The target is a PRC-barrel domain-containing protein from Cuniculiplasma.

Target sequence: MNYIAMTLKRLKKVSGKSIATSDGRIVGRIVDFITDEGTGSIMEILAVPAPGKIENLKKDMDGRYIIPYSIVRPGQDFLVVDAEKLRRLK

Starting nanobody, numbered sequentially along the chain: QVQLQESGGGLVQAGGSLRLSCVASGRTISEDPMVWFRQAPGKERKFVAAIFLDIERYAESVKGRFTISRDNAKNTVHLQMNSLKPEDTAVYYCHSQELGGEASYWGKGTQVTVSS

Co-folded model of the target and the binder:
């Protein structure tokens, strides 16, 4: 019982922070990020998609959204994708 | 004025451990990506470990030996270094990458020397 409770606690703690657009659409939950190995700079954020479709975001082979770090801002309970910058992605 | 100050470096024998700390002032770093780099004499700075929203990333050369962590109450990031090797000898730098901005900040570094 104790090891099961500890396992559930760890799973709860690794649940990613939510990410949404500045115009109120839910994007998903953050699960990873990609760095430039040379500079160590964070380049992209990886998020498991919420239901619905978010335009102009590419997905990786596992179906996670690839979100450029440069279009993301802090928020109260979640990270925020700048909706204007999102529309300008190719 | 944001400042990062590293501490905890020193001389240690191979196989030993050190715990580095990076204390930030002038800005709350709880939501910033925080990165440790190291620079050996005559070499370029190299990525060691990063923490962002409790997601941890490590250079392959330190996986399983180093652990990055964050203490938001003390505005501090730590690097626990175990099973140290002579090749870990370097100046270790803390780096803050501001979320939502273009600013980044470097500490002055702390020397880690691992003797064989």
């Amino acid at each position: 019982m104790n090891y099961i409770a500890m396992t559930l606690k760890r799973l709860k703690k690794v649940s990613g922070k939510s990410i949404a657009t500045s115009d109120g659409r839910i994007v998903g939950r953050i699960v990873d990020f990609i760095t430039d190995e040379g500079t160590g700079s964070i380049m992209e954020i990886l998020a498991v998609p919420a239901p619905g479709k978010i335009e102009n975001l590419k997905k990786d082979m596992d179906g996670r959204y690839i979100i450029p770090y440069s279009i993301v801002r802090p928020g109260q309970d979640f990270l925020v994708v700048d909706a204007e910058k999102l529309r300008r992605l190719k | 004025q944001v400042q990062l100050q590293e501490s905890g470096g020193g001389l240690v024998q191979a196989g030993g451990s050190l715990r580095l700390s990076c204390v930030a002032s002038g800005r709350t770093i709880s939501e910033d990506p925080m990165v440790w780099f190291r620079q050996a004499p005559g070499k370029e700075r190299k990525f060691v470990a990063a923490i962002f929203l409790d997601i941890e990333r490590y250079a392959e050369s330190v996986k399983g030996r180093f652990t990055i962590s964050r203490d938001n109450a003390k505005n501090t990031v730590h690097l626990q270094m175990n099973s140290l090797k002579p090749e870990d000898t370097a100046v270790y730098y803390c780096h803050s990458q501001e979320l939502g901005g273009e600013a980044s900040y470097w500490g002055k570094g702390t020397q880690v020397t691992v003797s064989s």

All structures and binding effects described here are computed predictions, not experimental measurements.

## Step 1: R57P

R57P is predicted to be unfavorable for binding. In the template, the best design so far, Arg57 of the binder's CDR2 forms a salt bridge with target Asp32 and rests against target Phe33. Proline has neither the charge nor the reach to do the same, which may be why the variant has no reliably modeled pose. The template is unchanged.

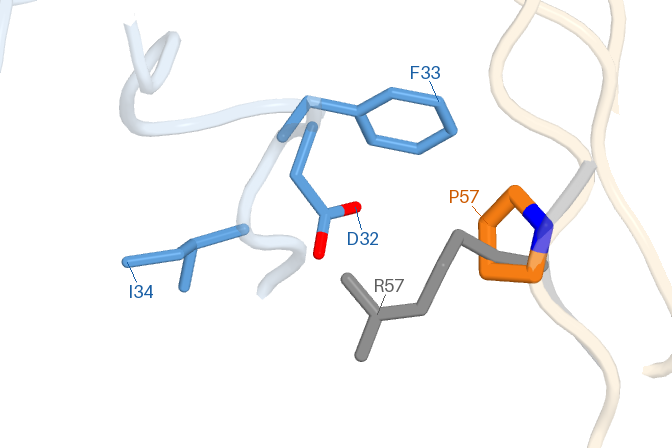
R57P laid onto the template's pose near Asp32 and Phe33, with the old side chain in gray, the new one in orange and target residues in blue. Throughout, dashed lines are the polar contacts of just the one model drawn; the text follows the consensus of the predictions, so the two can differ.

## Step 2: F52K

With F52K, the binder is expected to bind less tightly. Phe52 of CDR2 sits against a hydrophobic patch formed by target Phe33, Ile42, Ile45 and Tyr69. No dependable pose emerges with lysine, probably because burying a charge among these side chains is costly. Phe52 stays.

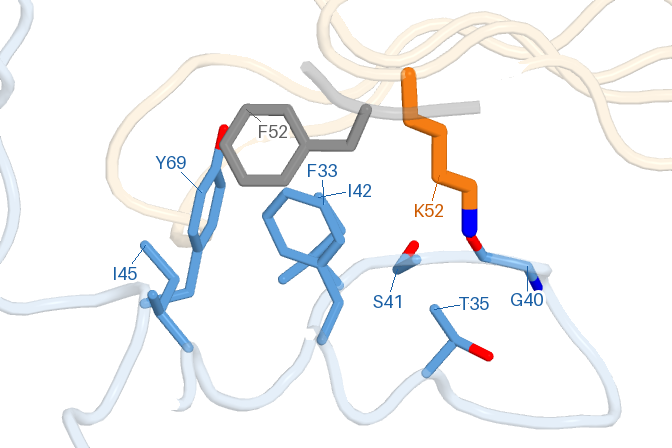
F52K with target Phe33, Ile42, Ile45 and Tyr69.

## Step 3: Q97T

What is modeled here is Q97T, and it appears to leave binding essentially unaffected. Gln97 of CDR3 lies against target Ser41 and Tyr69 and hydrogen-bonds to the backbone of target Ile42. The shorter threonine only grazes Tyr69, but the backbones of binder Glu98 and Leu99 gain hydrogen bonds to that tyrosine, which may offset the loss. The template keeps Gln97.

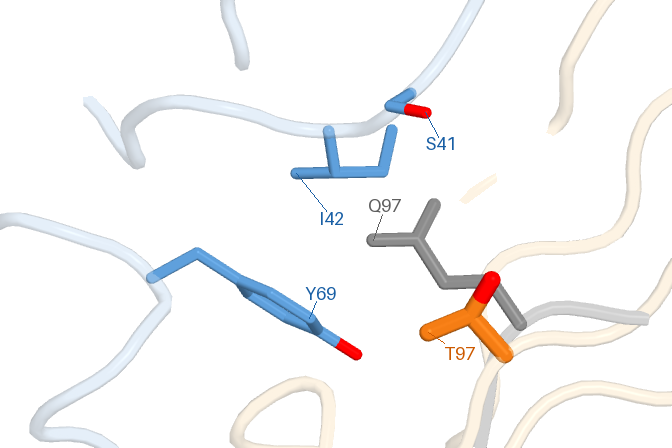
Q97T with target Ser41, Ile42 and Tyr69.

## Step 4: R57K

The R57K variant's predicted grip on the target is tighter than before. Like arginine, lysine pairs with target Asp32 and lies against target Phe33, and it adds a hydrogen bond to the Phe33 backbone. Its compact ammonium group seems well placed to serve both polar partners. This variant becomes the template.

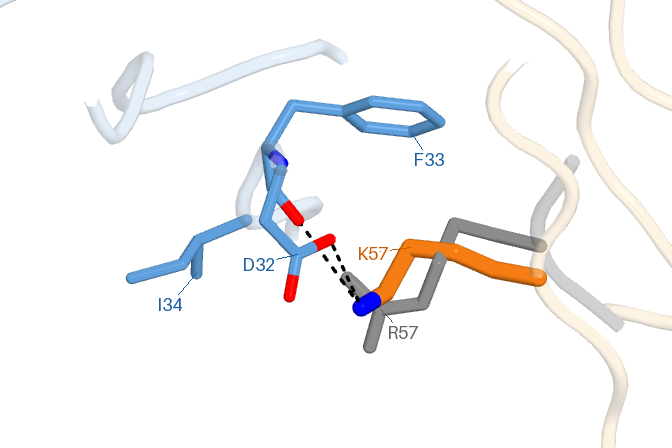
R57K with target Asp32, Phe33 and Ile34.

## Step 5: K57I+G100E

The modeled interface after K57I+G100E is plausibly much less stable. Isoleucine cannot reproduce the salt bridge or hydrogen bond of Lys57. In CDR3, glutamate adds bulk and charge where Gly100 only brushes target Val72, Arg73 and Pro74. The pair yields no trustworthy pose, so the loss cannot be apportioned, and both replacements are dropped.

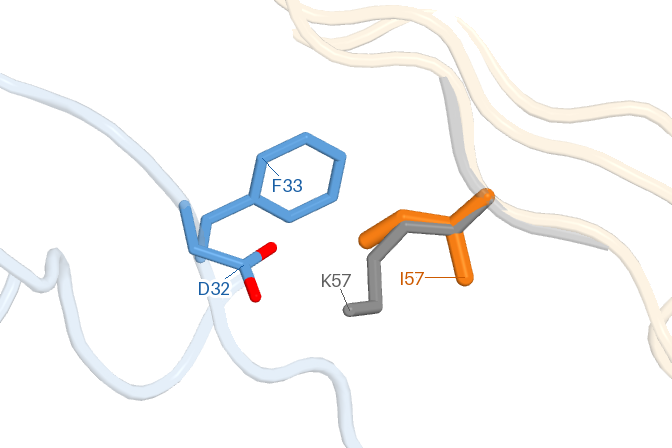
K57I laid onto the template's pose beside target Asp32 and Phe33.

## Step 6: K57V

K57V is predicted to be strongly unfavorable for binding. Valine is short and nonpolar, unable to pair with target Asp32 or donate a side-chain hydrogen bond to target Phe33. The complex cannot be modeled with confidence, suggesting that hydrophobic character alone is insufficient here. Lys57 remains.

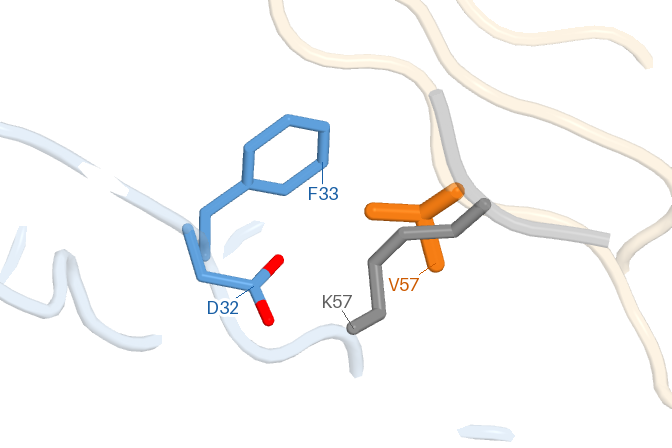
K57V with target Asp32 and Phe33.

## Step 7: I55P+E98K

With I55P+E98K, the binder is expected to bind far less tightly. Ile55 of CDR2 lies along target Ile30, Val31, Asp32 and Phe33, whereas Glu98 of CDR3 scarcely meets target Tyr69. Proline could distort CDR2 and forfeit that packing, but no reliable pose is available, and the charge reversal may also contribute. Neither replacement is kept.

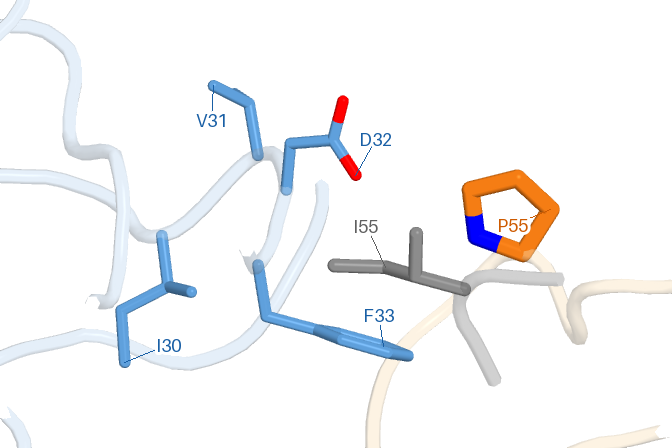
I55P with target Ile30, Val31, Asp32 and Phe33.

## Step 8: K57E

This step models K57E, which appears to impair binding severely. Glutamate would face target Asp32 with a like charge, exchanging a salt bridge for probable repulsion. The variant has no convincing pose, in keeping with a need for positive charge at this position. The template stands.

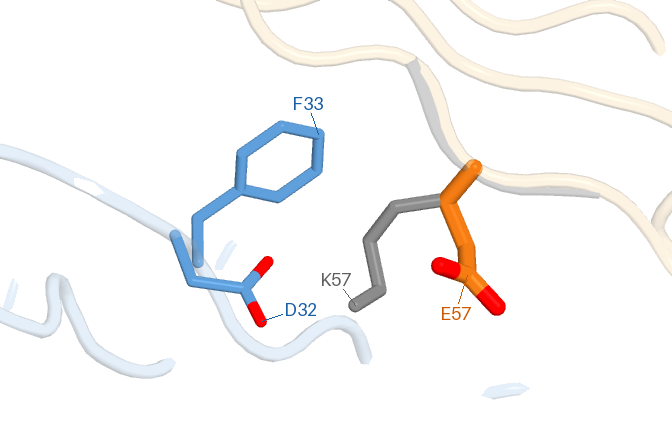
K57E laid onto the template's pose beside target Asp32 and Phe33.

## Step 9: E31Q+L99P

The E31Q+L99P variant's computed grip is tighter than before. In CDR1, Glu31 forms a salt bridge with target Lys17, while Gln31 instead meets target Pro74 and Leu79 and hydrogen-bonds to the backbone of target Gly75. In CDR3, Pro99 retains the contacts of Leu99 with Pro74 and Leu79 but exchanges target Tyr69 for Arg73.

Elsewhere in the binder, Gly100 gains a backbone-to-backbone hydrogen bond with target Val72, Phe52 trades Tyr69 for Leu79, and Leu53 loses contact with Lys17. Proline may hold CDR3 in a shape suited to the new bond, although neither replacement can be credited alone. Both enter the template.

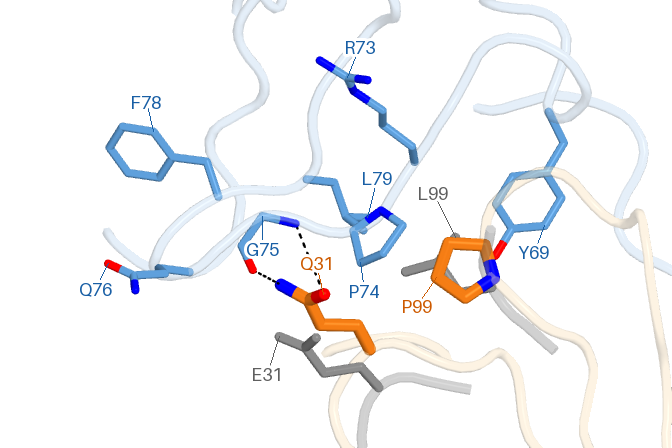
E31Q+L99P with target Tyr69, Arg73, Pro74, Gly75 and Leu79.

## Step 10: P99I

After P99I, the predicted interface is plausibly less stable. Isoleucine still contacts target Arg73 and Pro74 but swaps Leu79 for Val72. Binder Phe52 regains target Tyr69, while the backbone bond between binder Gly100 and Val72 disappears. This supports the idea that proline contributes loop geometry as well as nonpolar surface. Pro99 is retained.

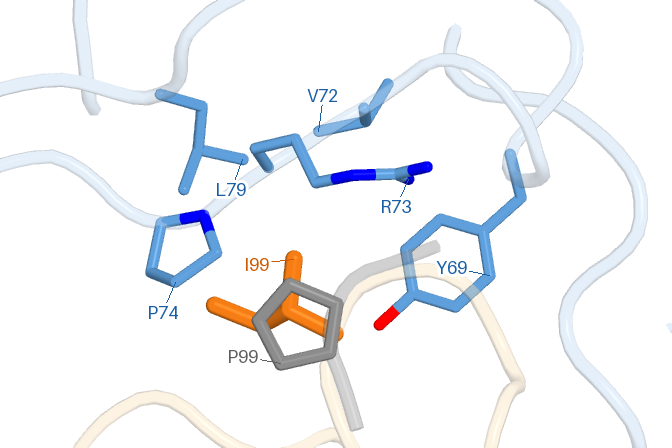
P99I with target Val72, Arg73, Pro74 and Leu79.

## Step 11: K57R+P99F

K57R+P99F is computed to be unfavorable for binding. Arginine preserves the salt bridge to target Asp32 but lacks lysine's bond to the target Phe33 backbone. Phe99 adds target Tyr69 and Val72 to proline's contacts, and binder Phe52 regains Tyr69. However, binder Gln31 loses its bond to target Gly75, and both Gln31 and Phe52 lose target Leu79. Step 4 already places arginine below lysine, so the share due to Phe99 is uncertain. The template keeps Lys57 and Pro99.

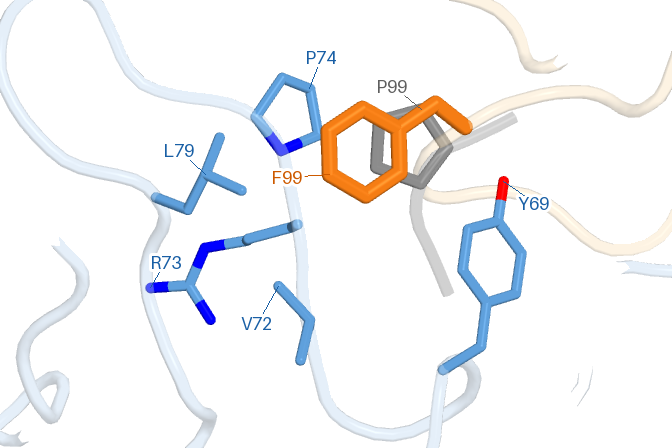
P99F with target Tyr69, Val72, Arg73, Pro74 and Leu79.

## Step 12: F52L+A103H

With F52L+A103H, the binder is expected to bind more tightly. Leu52 keeps the contacts with target Phe33, Ile42 and Ile45 and gives up Leu79, so the patch evidently accepts an aliphatic side chain. At CDR3 position 103, neither alanine nor histidine touches the target consistently. The contacts do not explain the gain or assign it to either replacement. Both are carried forward.

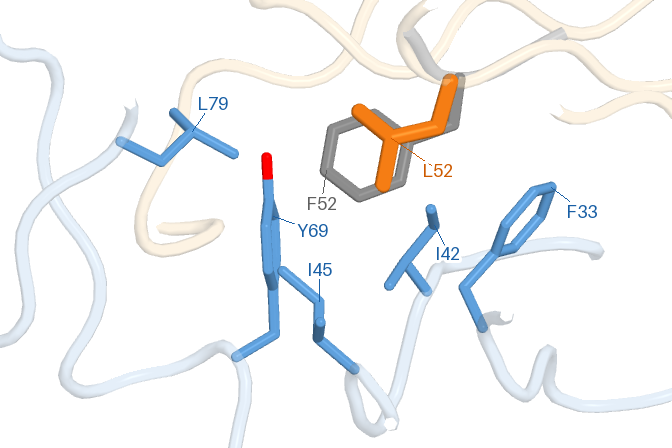
F52L with target Phe33, Ile42, Ile45 and Leu79.

## Step 13: P33A

Modeled next is P33A, and it appears to enhance binding. Pro33 of CDR1 touches target Ile42 and Tyr69, while alanine touches only Ile42, and binder Leu52 loses target Ile45. Reduced contact is no obvious source of improvement, but removing the proline ring may let the loop settle more comfortably. Ala33 joins the template.

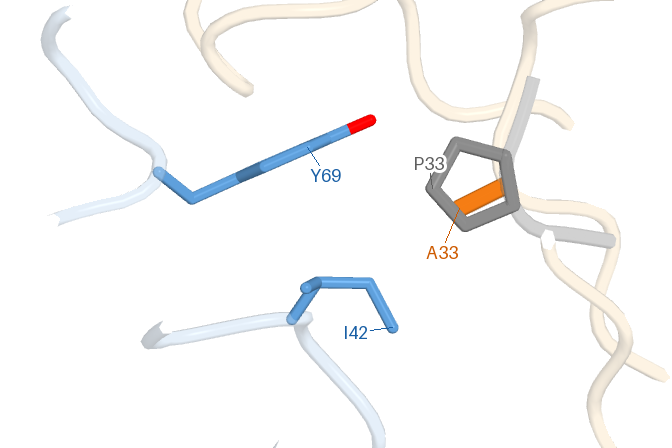
P33A with target Ile42 and Tyr69.

## Step 14: Q31L+Q97I

The Q31L+Q97I variant's grip is predicted to be tighter than before. Leu31 gives up the hydrogen bond to target Gly75 but extends its packing from target Pro74 and Leu79 to Asp77 and Phe78. Ile97 loses glutamine's bond to the target Ile42 backbone and only skims target Gly40, Ser41, Ile42 and Tyr69. Leucine's fit to a largely nonpolar surface could outweigh the lost bonds, though its effect is not isolated. The pair is adopted.

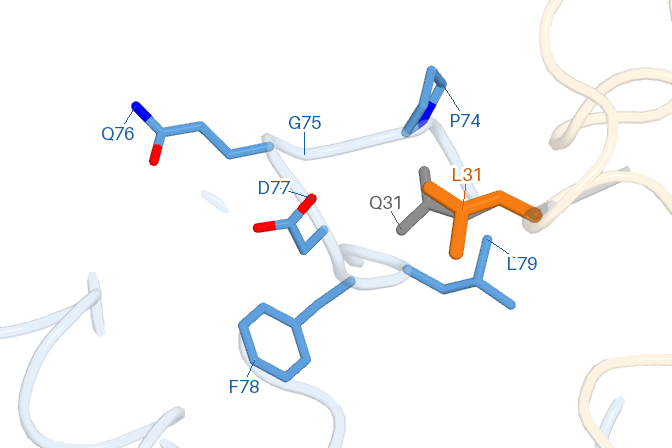
Q31L with target Pro74, Gly75, Asp77, Phe78 and Leu79.

## Step 15: L53F+E98N

The modeled interface after L53F+E98N is plausibly as stable as before. Leu53 of CDR2 rests on target Lys17 and Ile30. Phenylalanine also reaches target Gly16 and Leu79, but binder Ile55 loses its contact with Lys17. Asn98, like Glu98, is only in glancing contact with target Tyr69. The gains and losses may cancel, and the template is left as it is.

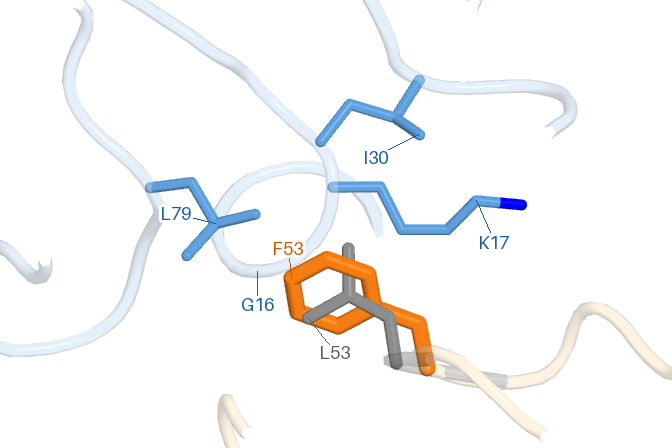
L53F with target Gly16, Lys17, Ile30 and Leu79.

## Step 16: G100W

G100W is predicted to be highly unfavorable for binding. Tryptophan preserves the backbone bond to target Val72 and adds contacts with target Arg73, Asp82 and Lys85, while binder Ile55 loses target Lys17. The contacts do not readily account for so large a loss. A bulky ring may be ill suited to these charged neighbors, or the loop may need glycine's conformational freedom. Gly100 stays.

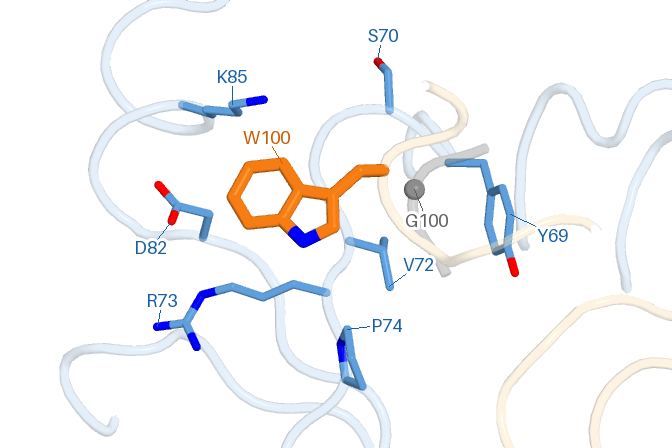
G100W with target Val72, Arg73, Asp82 and Lys85.

## The resulting design

The best design is the template from step 14, carrying E31L+P33A+F52L+R57K+Q97I+L99P+A103H. It is predicted to bind far better than the starting nanobody, and its interface is modeled with confidence.

Its sequence: QVQLQESGGGLVQAGGSLRLSCVASGRTISLDAMVWFRQAPGKERKFVAAILLDIEKYAESVKGRFTISRDNAKNTVHLQMNSLKPEDTAVYYCHSIEPGGEHSYWGKGTQVTVSS

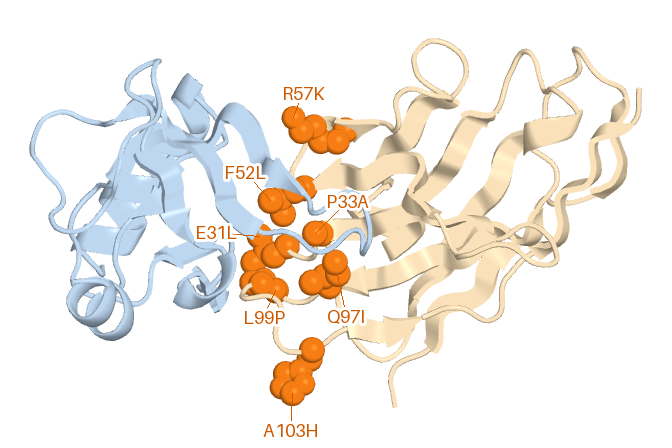
The whole final complex, with the target in pale blue, the binder in pale orange and side chains that differ from the start as orange spheres.

The predictions favor a long, positively charged side chain at binder position 57, preferably lysine, to engage target Asp32 and the Phe33 backbone. They also favor nonpolar cover for target Phe33, supplied by binder Ala50, Leu52 and Ile55. Binder Leu53 and Ile55 extend this packing to target Ile30 and Lys17, and binder Asp54 pairs with Lys17. Framework Phe37 rests on target Thr39 and Gly40, and a small residue at binder position 33 suits target Ile42.

Along the target's stretch from Val72 to Leu79, the favored design offers nonpolar Leu31 and Pro99, with Gly100 hydrogen-bonding through its backbone. Binder position 97 appears tolerant, and positions 98 and 103 make little direct contact. The predictions argue against uncharged or acidic residues at 57, lysine at 52, isoleucine in place of Pro99, tryptophan at 100 and, less certainly, proline at 55. On this surface they reward well-matched chemistry over simply touching more of the target.